The starting design was an 89-residue minibinder that laid two helices against a largely helical face of osmosensory protein A from Mycobacterium tuberculosis.

Target sequence: MTTTIPTSKSACSVTTRPGNAAVDYGGAQIRAYLHHLATVVTIRGEIDAANVEQISEHVRRFSLGTNPMVLDLSELSHFSGAGISLLCILDEDCRAAGVQWALVASPAVVEQLGGRCDQGEHESMFPMARSVHKALHDLADAIDRRRQLVLPLISRSA

Starting binder sequence: NIPEAEIEIFEYLKEQEETDLRRQKNALKFLQKLKKEAGADKKGVGKFIKEYKRFIKEIKKIIKQIEKIIKELEKLKKKLEKLEKKENN

All structures and binding changes described here were computed, with nothing measured at the bench.

Helix 1 began against target L149, V150 and L153, crossed the loop around target M125, and set F30 among target I84, L113 and M125. From helix 2, F48, E51, Y52 and F55 met the target helix running from S85 to R95. Each variant was built on the best design so far, the template, and compared with it.

The replacement G44->L left predicted binding unchanged. Glycine had no stable partner at this helix 2 position, and leucine only grazed target S85. The starting design remained the template.

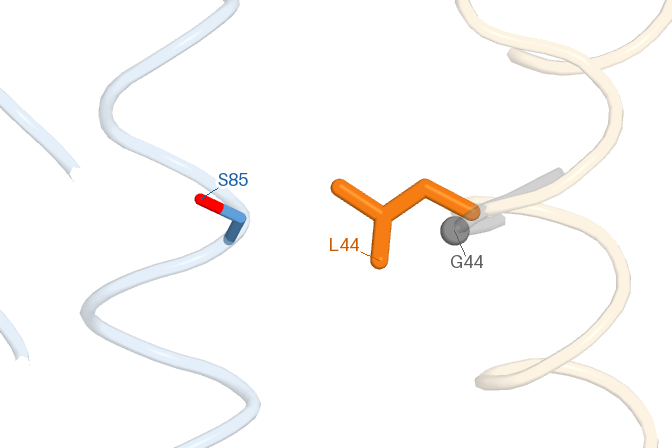
G44->L beside target S85, with the old side chain in gray, the new one in orange and target residues in blue. Each close-up shows one of several predicted models, with close polar atoms joined by dashes; only those that persist from model to model count as bonds in the text.

Together, F30->V and F55->Y were predicted to impair binding. Valine kept target I84 and M125 but traded L113 for R116, while the tyrosine hydrogen-bonded to target E92 and stayed against R95. Binder N26 also lost its bond to the target S124 backbone. Valine may have underfilled the hydrophobic patch, though the pair did not isolate that effect. Neither was kept.

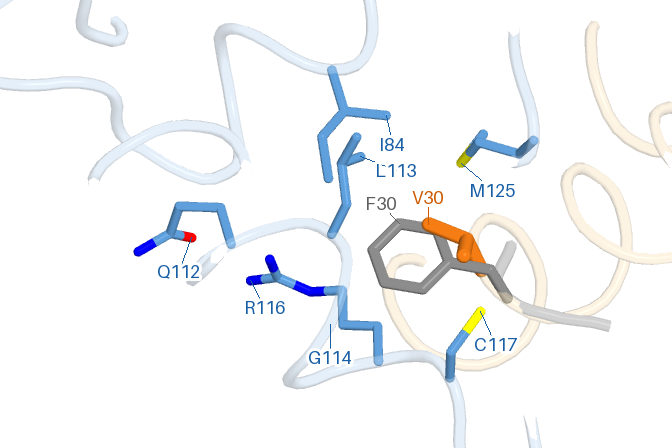
F30->V among target I84, L113, R116 and M125.

For Y52->F, the predicted effect was strongly negative. The tyrosine on helix 2 had hydrogen-bonded to target D91, and without it the binder could not be placed reliably. Since only the hydroxyl was removed, that bond probably anchored the helix. The template kept Y52.

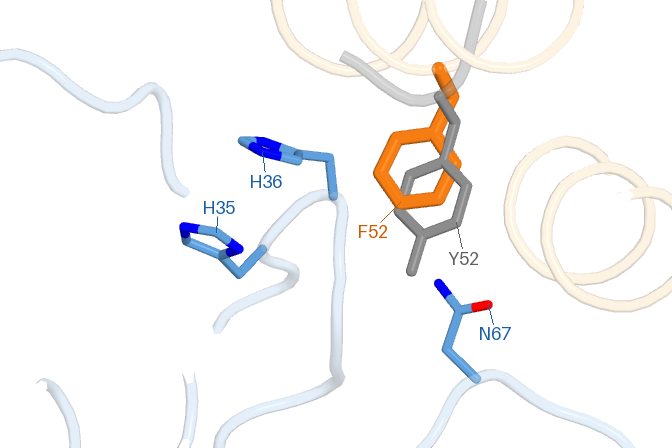
Y52->F, with the old binder laid onto the new pose near target H35, H36 and N67.

L34->M was predicted to be harmless. Methionine rested against target I84, which leucine had only brushed, and nearby F30 on helix 1 reached target Q112. The extra packing apparently added little, and L34 stayed.

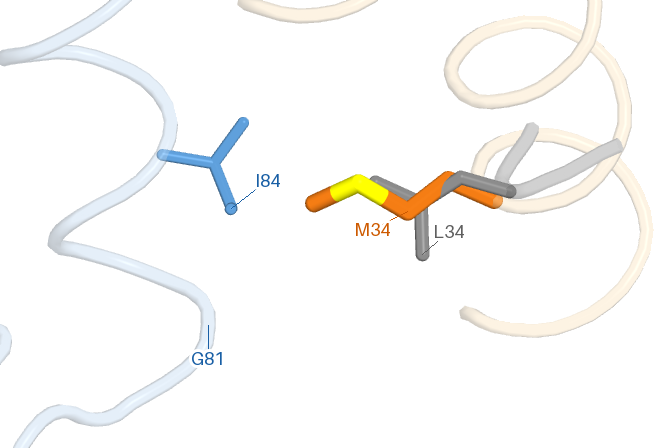
L34->M next to target G81 and I84.

With E8->P and E51->M, predicted binding was improved. Position 8 skimmed target L149 before and after. On helix 2, however, E51 had held its negative charge close to target E92, whereas methionine packed against both C88 and E92, and binder R54 gained a salt bridge to E92. Relief of charge repulsion seemed the likeliest explanation, although a contribution from the proline could not be excluded. This variant became the template.

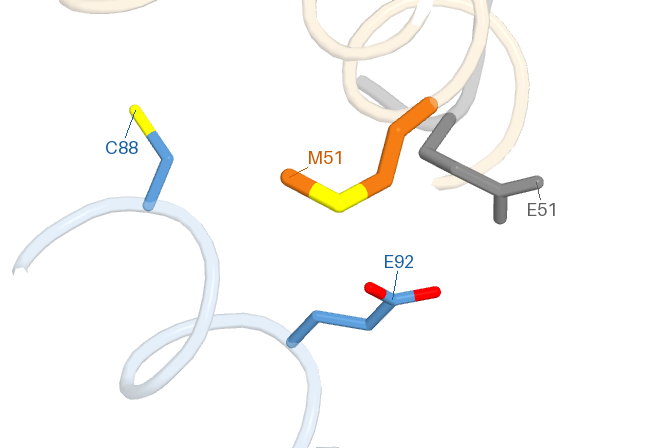
E51->M beside target C88 and E92.

A variant combining N1->S, D20->S, K33->R and G44->L was predicted to improve binding slightly. Positions 1 and 33 had no lasting target contact in either form, and L44 again just reached target S85. Serine gave up the D20 salt bridge to target R95; binder E17 formed one instead, while Q24 lost its packing there. These contacts did not single out a cause. All four replacements were carried forward.

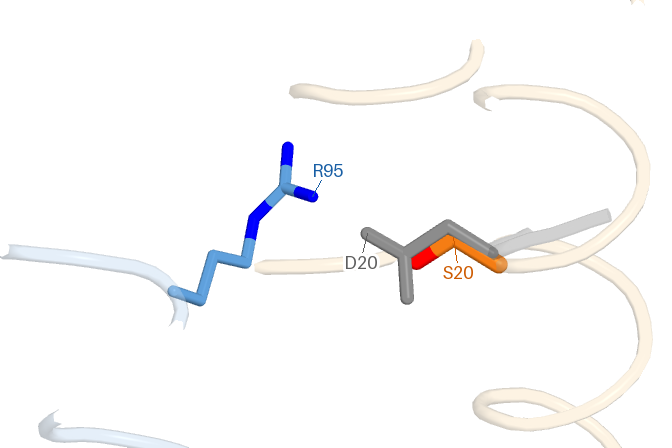
D20->S near target R95.

Q24->S was predicted to be helpful. The glutamine on helix 1 had made only glancing contact with target D91 and R95, whereas serine hydrogen-bonded to R95. That arginine lost its contacts with binder E17 and I59, suggesting that a short, well-placed hydroxyl suited it better than the previous arrangement. S24 joined the template.

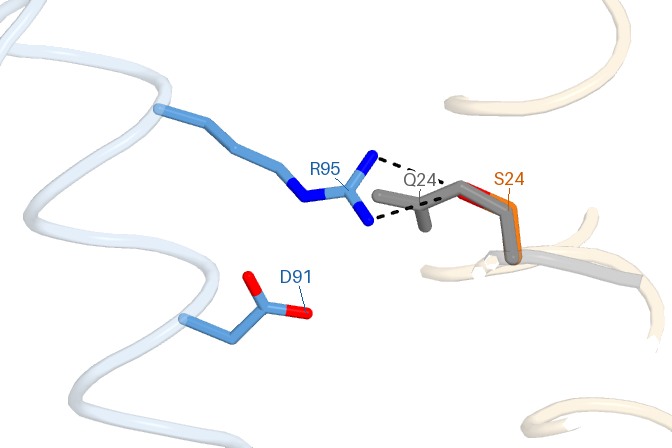
Q24->S with target D91 and R95.

Pairing A5->F with F55->D had a neutral predicted effect. F5 extended the packing on target L153 to P152 and R156. D55 exchanged aromatic packing for a salt bridge to target R95, but also brought a negative charge near target E92. Gains and costs may have cancelled, and the template stood.

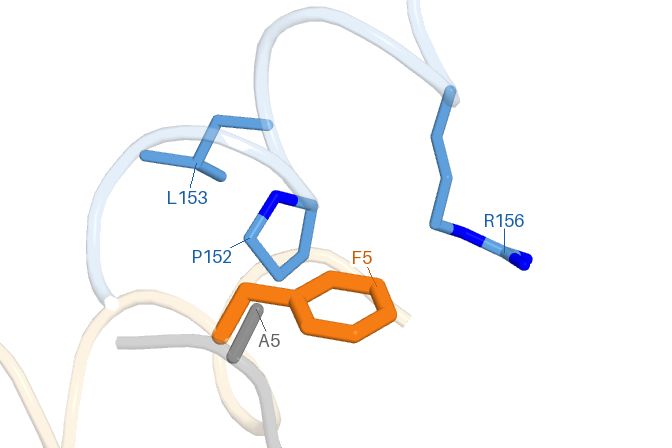
A5->F against target P152, L153 and R156.

Predicted binding was unchanged by A38->E and L83->E. Neither position, one in the binder's loop and the other far along helix 2, engaged the target before or after, which probably explained the tolerance. Neither glutamate was retained.

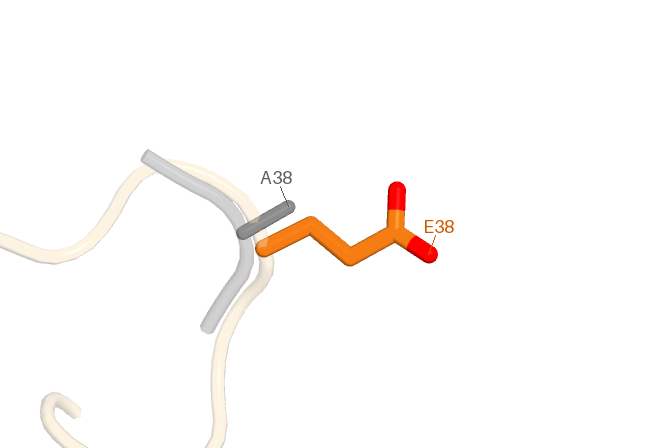
A38->E, with no target residue close enough to be drawn.

R23->N made no appreciable difference to predicted binding and was not adopted. The arginine on helix 1 had formed a salt bridge with target E121 and lain across M125, F126 and P127. Asparagine kept only M125 and F126, so the bridge appeared dispensable.

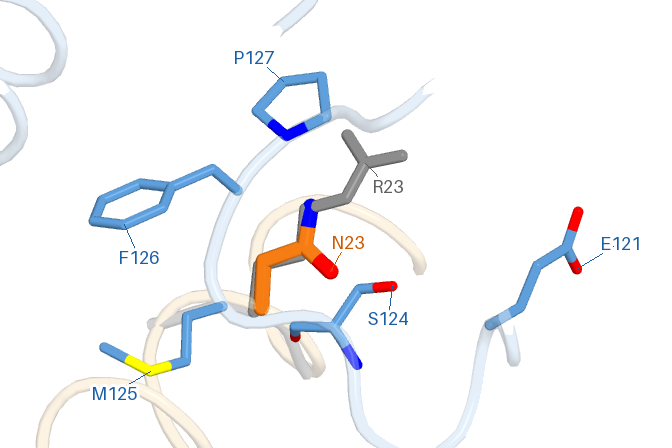
R23->N beside target E121, M125, F126 and P127.

The charge reversal R33->E was predicted to be harmless. In this template R33 sat near the like charge of target R116. Glutamate removed that proximity but found no partner, and binder I9 lost its packing on target V150 and L153. With no net gain, R33 stayed.

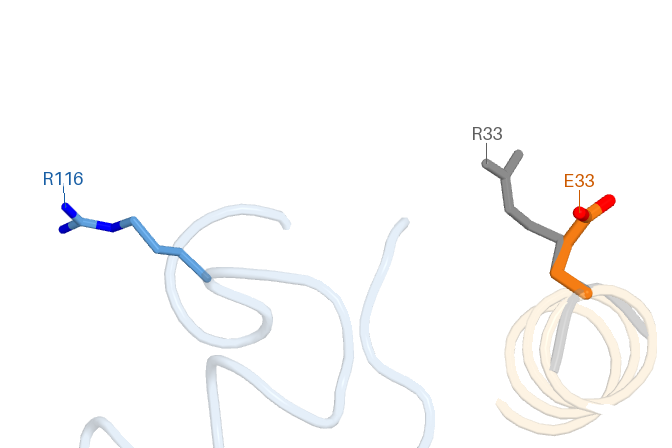
R33->E near target R116.

With F55->R, predicted binding stayed about the same. Phenylalanine had lain against target E92 and R95. Arginine formed salt bridges to target D91 and E92 and bonded to the D91 backbone, but it put a positive charge beside R95, which lost its hydrogen bond to binder S24. On this mixed-charge surface the effects plausibly offset each other, and F55 was retained.

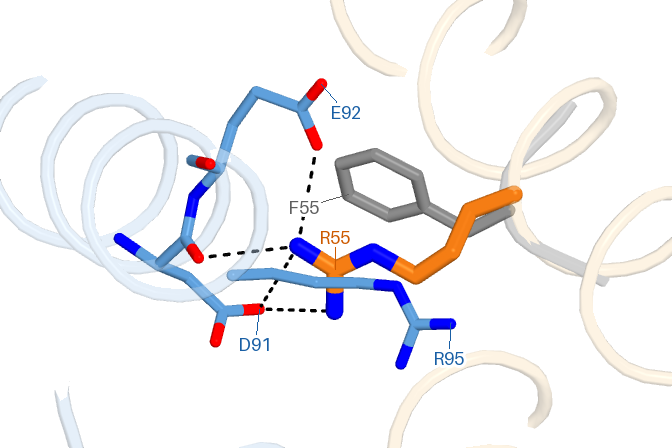
F55->R among target D91, E92 and R95.

The predicted effect of R22->N was neutral. Packing on target H122 dwindled to a light touch, while binder N26 moved a backbone hydrogen bond from target H122 to E123 and binder K29 paired with E123. This region seemed to accept alternative polar arrangements. The template was left as it was.

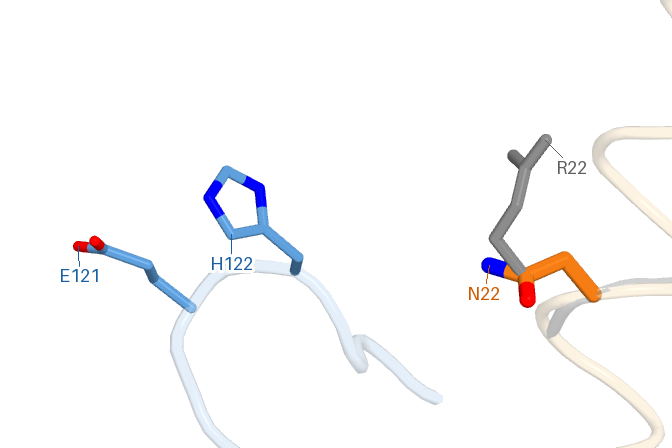
R22->N next to target E121 and H122.

R23->V together with M51->W was predicted to be very harmful and was discarded. R23 had contacted target E121 and the M125 loop, and M51 had fitted against target C88 and E92, but the variant gave no dependable pose to compare. Tryptophan may have been too bulky, or the branched valine poorly suited to helix 1; the two could not be separated.

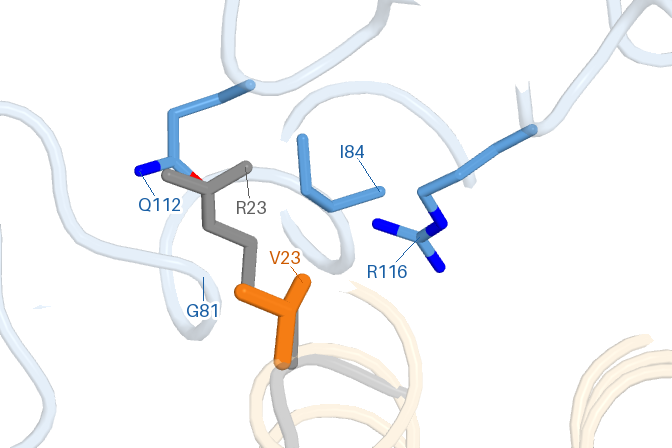
R23->V, with the old binder superposed on the new pose near target G81, I84, Q112 and R116.

When R23->I, S24->I, F48->Q and Y52->E were combined, predicted binding was greatly reduced. The placement became uncertain, leaving only the old contacts to interpret. The replacements removed the partners of target E121, R95 and D91, along with the ring covering target S85, C88 and I89. Losing Y52 might have sufficed, given the result of Y52->F, and glutamate could also have repelled D91. None was kept.

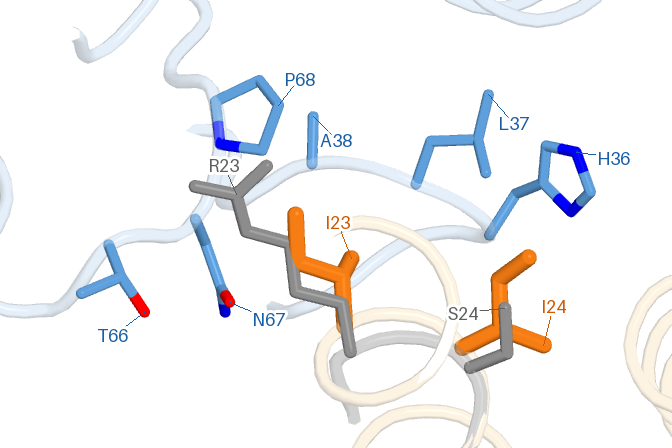
R23->I and S24->I, with the old binder overlaid on the new pose near target H36, L37, N67 and P68.

E6->L with F55->Y left predicted binding unchanged, and the template with it. Leucine lay against target L153 as glutamate had, and tyrosine kept the packing on target R95 but not E92. Tolerance of tyrosine here pointed toward F30->V as the cause of the earlier setback, although the backgrounds differed.

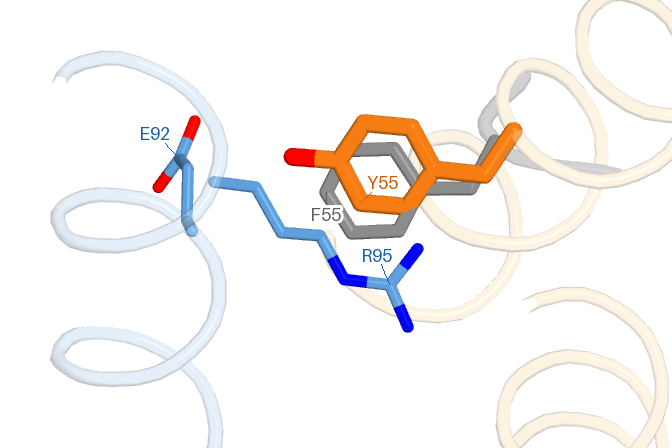
F55->Y beside target E92 and R95.

N26->S and R33->W were jointly predicted to be neither helpful nor harmful. Serine exchanged bonds to the backbone of target H122 and S124 for bonds to E121 and the E123 backbone. Tryptophan removed the like charge near target R116, packed along G115 to C117 and bonded to the R116 backbone. Binder I9 meanwhile lost target V150 and L153, perhaps offsetting these gains. The pair was set aside.

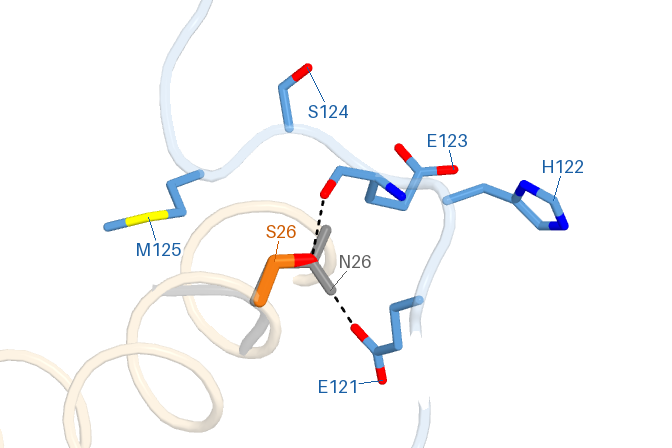
N26->S along target E121 to M125.

The combination of I9->V and F55->H was predicted to impair binding and was dropped. The shorter valine kept target L149 but no longer reached V150 or L153. Histidine preserved the packing at position 55 and hydrogen-bonded to target E92, yet binder R54 lost its bridge to E92 and S24 its bond to target R95. Either replacement could have been responsible, particularly as I9 had shed the same contacts in neutral variants.

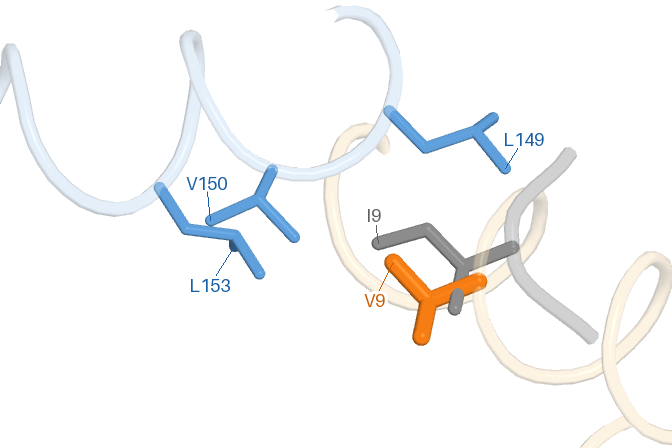
I9->V facing target L149, V150 and L153.

The best design was therefore the template established by Q24->S, which also carried N1->S, E8->P, D20->S, K33->R, G44->L and E51->M. Its predicted binding was far better than that of the start, and its interface was modelled with confidence.

Final binder sequence: SIPEAEIPIFEYLKEQEETSLRRSKNALKFLQRLKKEAGADKKLVGKFIKMYKRFIKEIKKIIKQIEKIIKELEKLKKKLEKLEKKENN

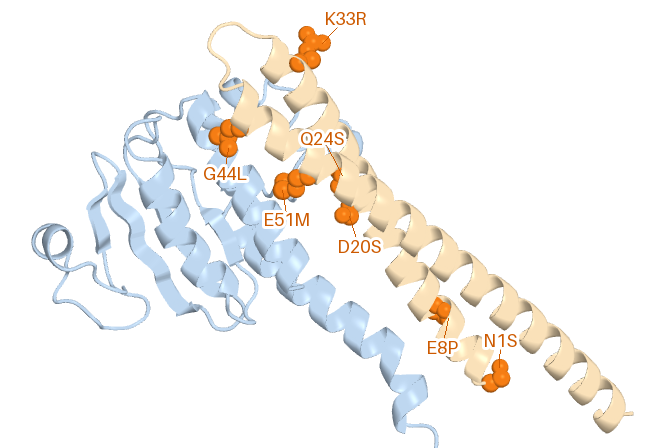
The whole final complex, with the target in pale blue, the binder in pale orange and the side chains that differ from the start as orange spheres.

The predictions favored a binder closely matched to the target helix from S85 to R95. The clearest preferences were tyrosine at 52, for its hydrogen bond to target D91, and a small hydroxyl side chain at 24 for target R95, which S20 also bonded in the final model. Around these, F48 and an uncharged M51 covered target C88, and R54 paired with target E92. Large hydrophobic side chains at 30, against target I84, L113 and M125, and at 9, against target L149 to L153, also appeared preferable, although that evidence, like that for M51, came from paired replacements.

Binder positions 22, 23 and 26 accepted other polar residues, and 33 and 55 took varied side chains without predicted gain. The predictions argued against removing the Y52 hydroxyl and, less certainly, against shrinking F30 or I9, putting a branched hydrophobic residue at 23, or placing an acidic or very bulky one at 51.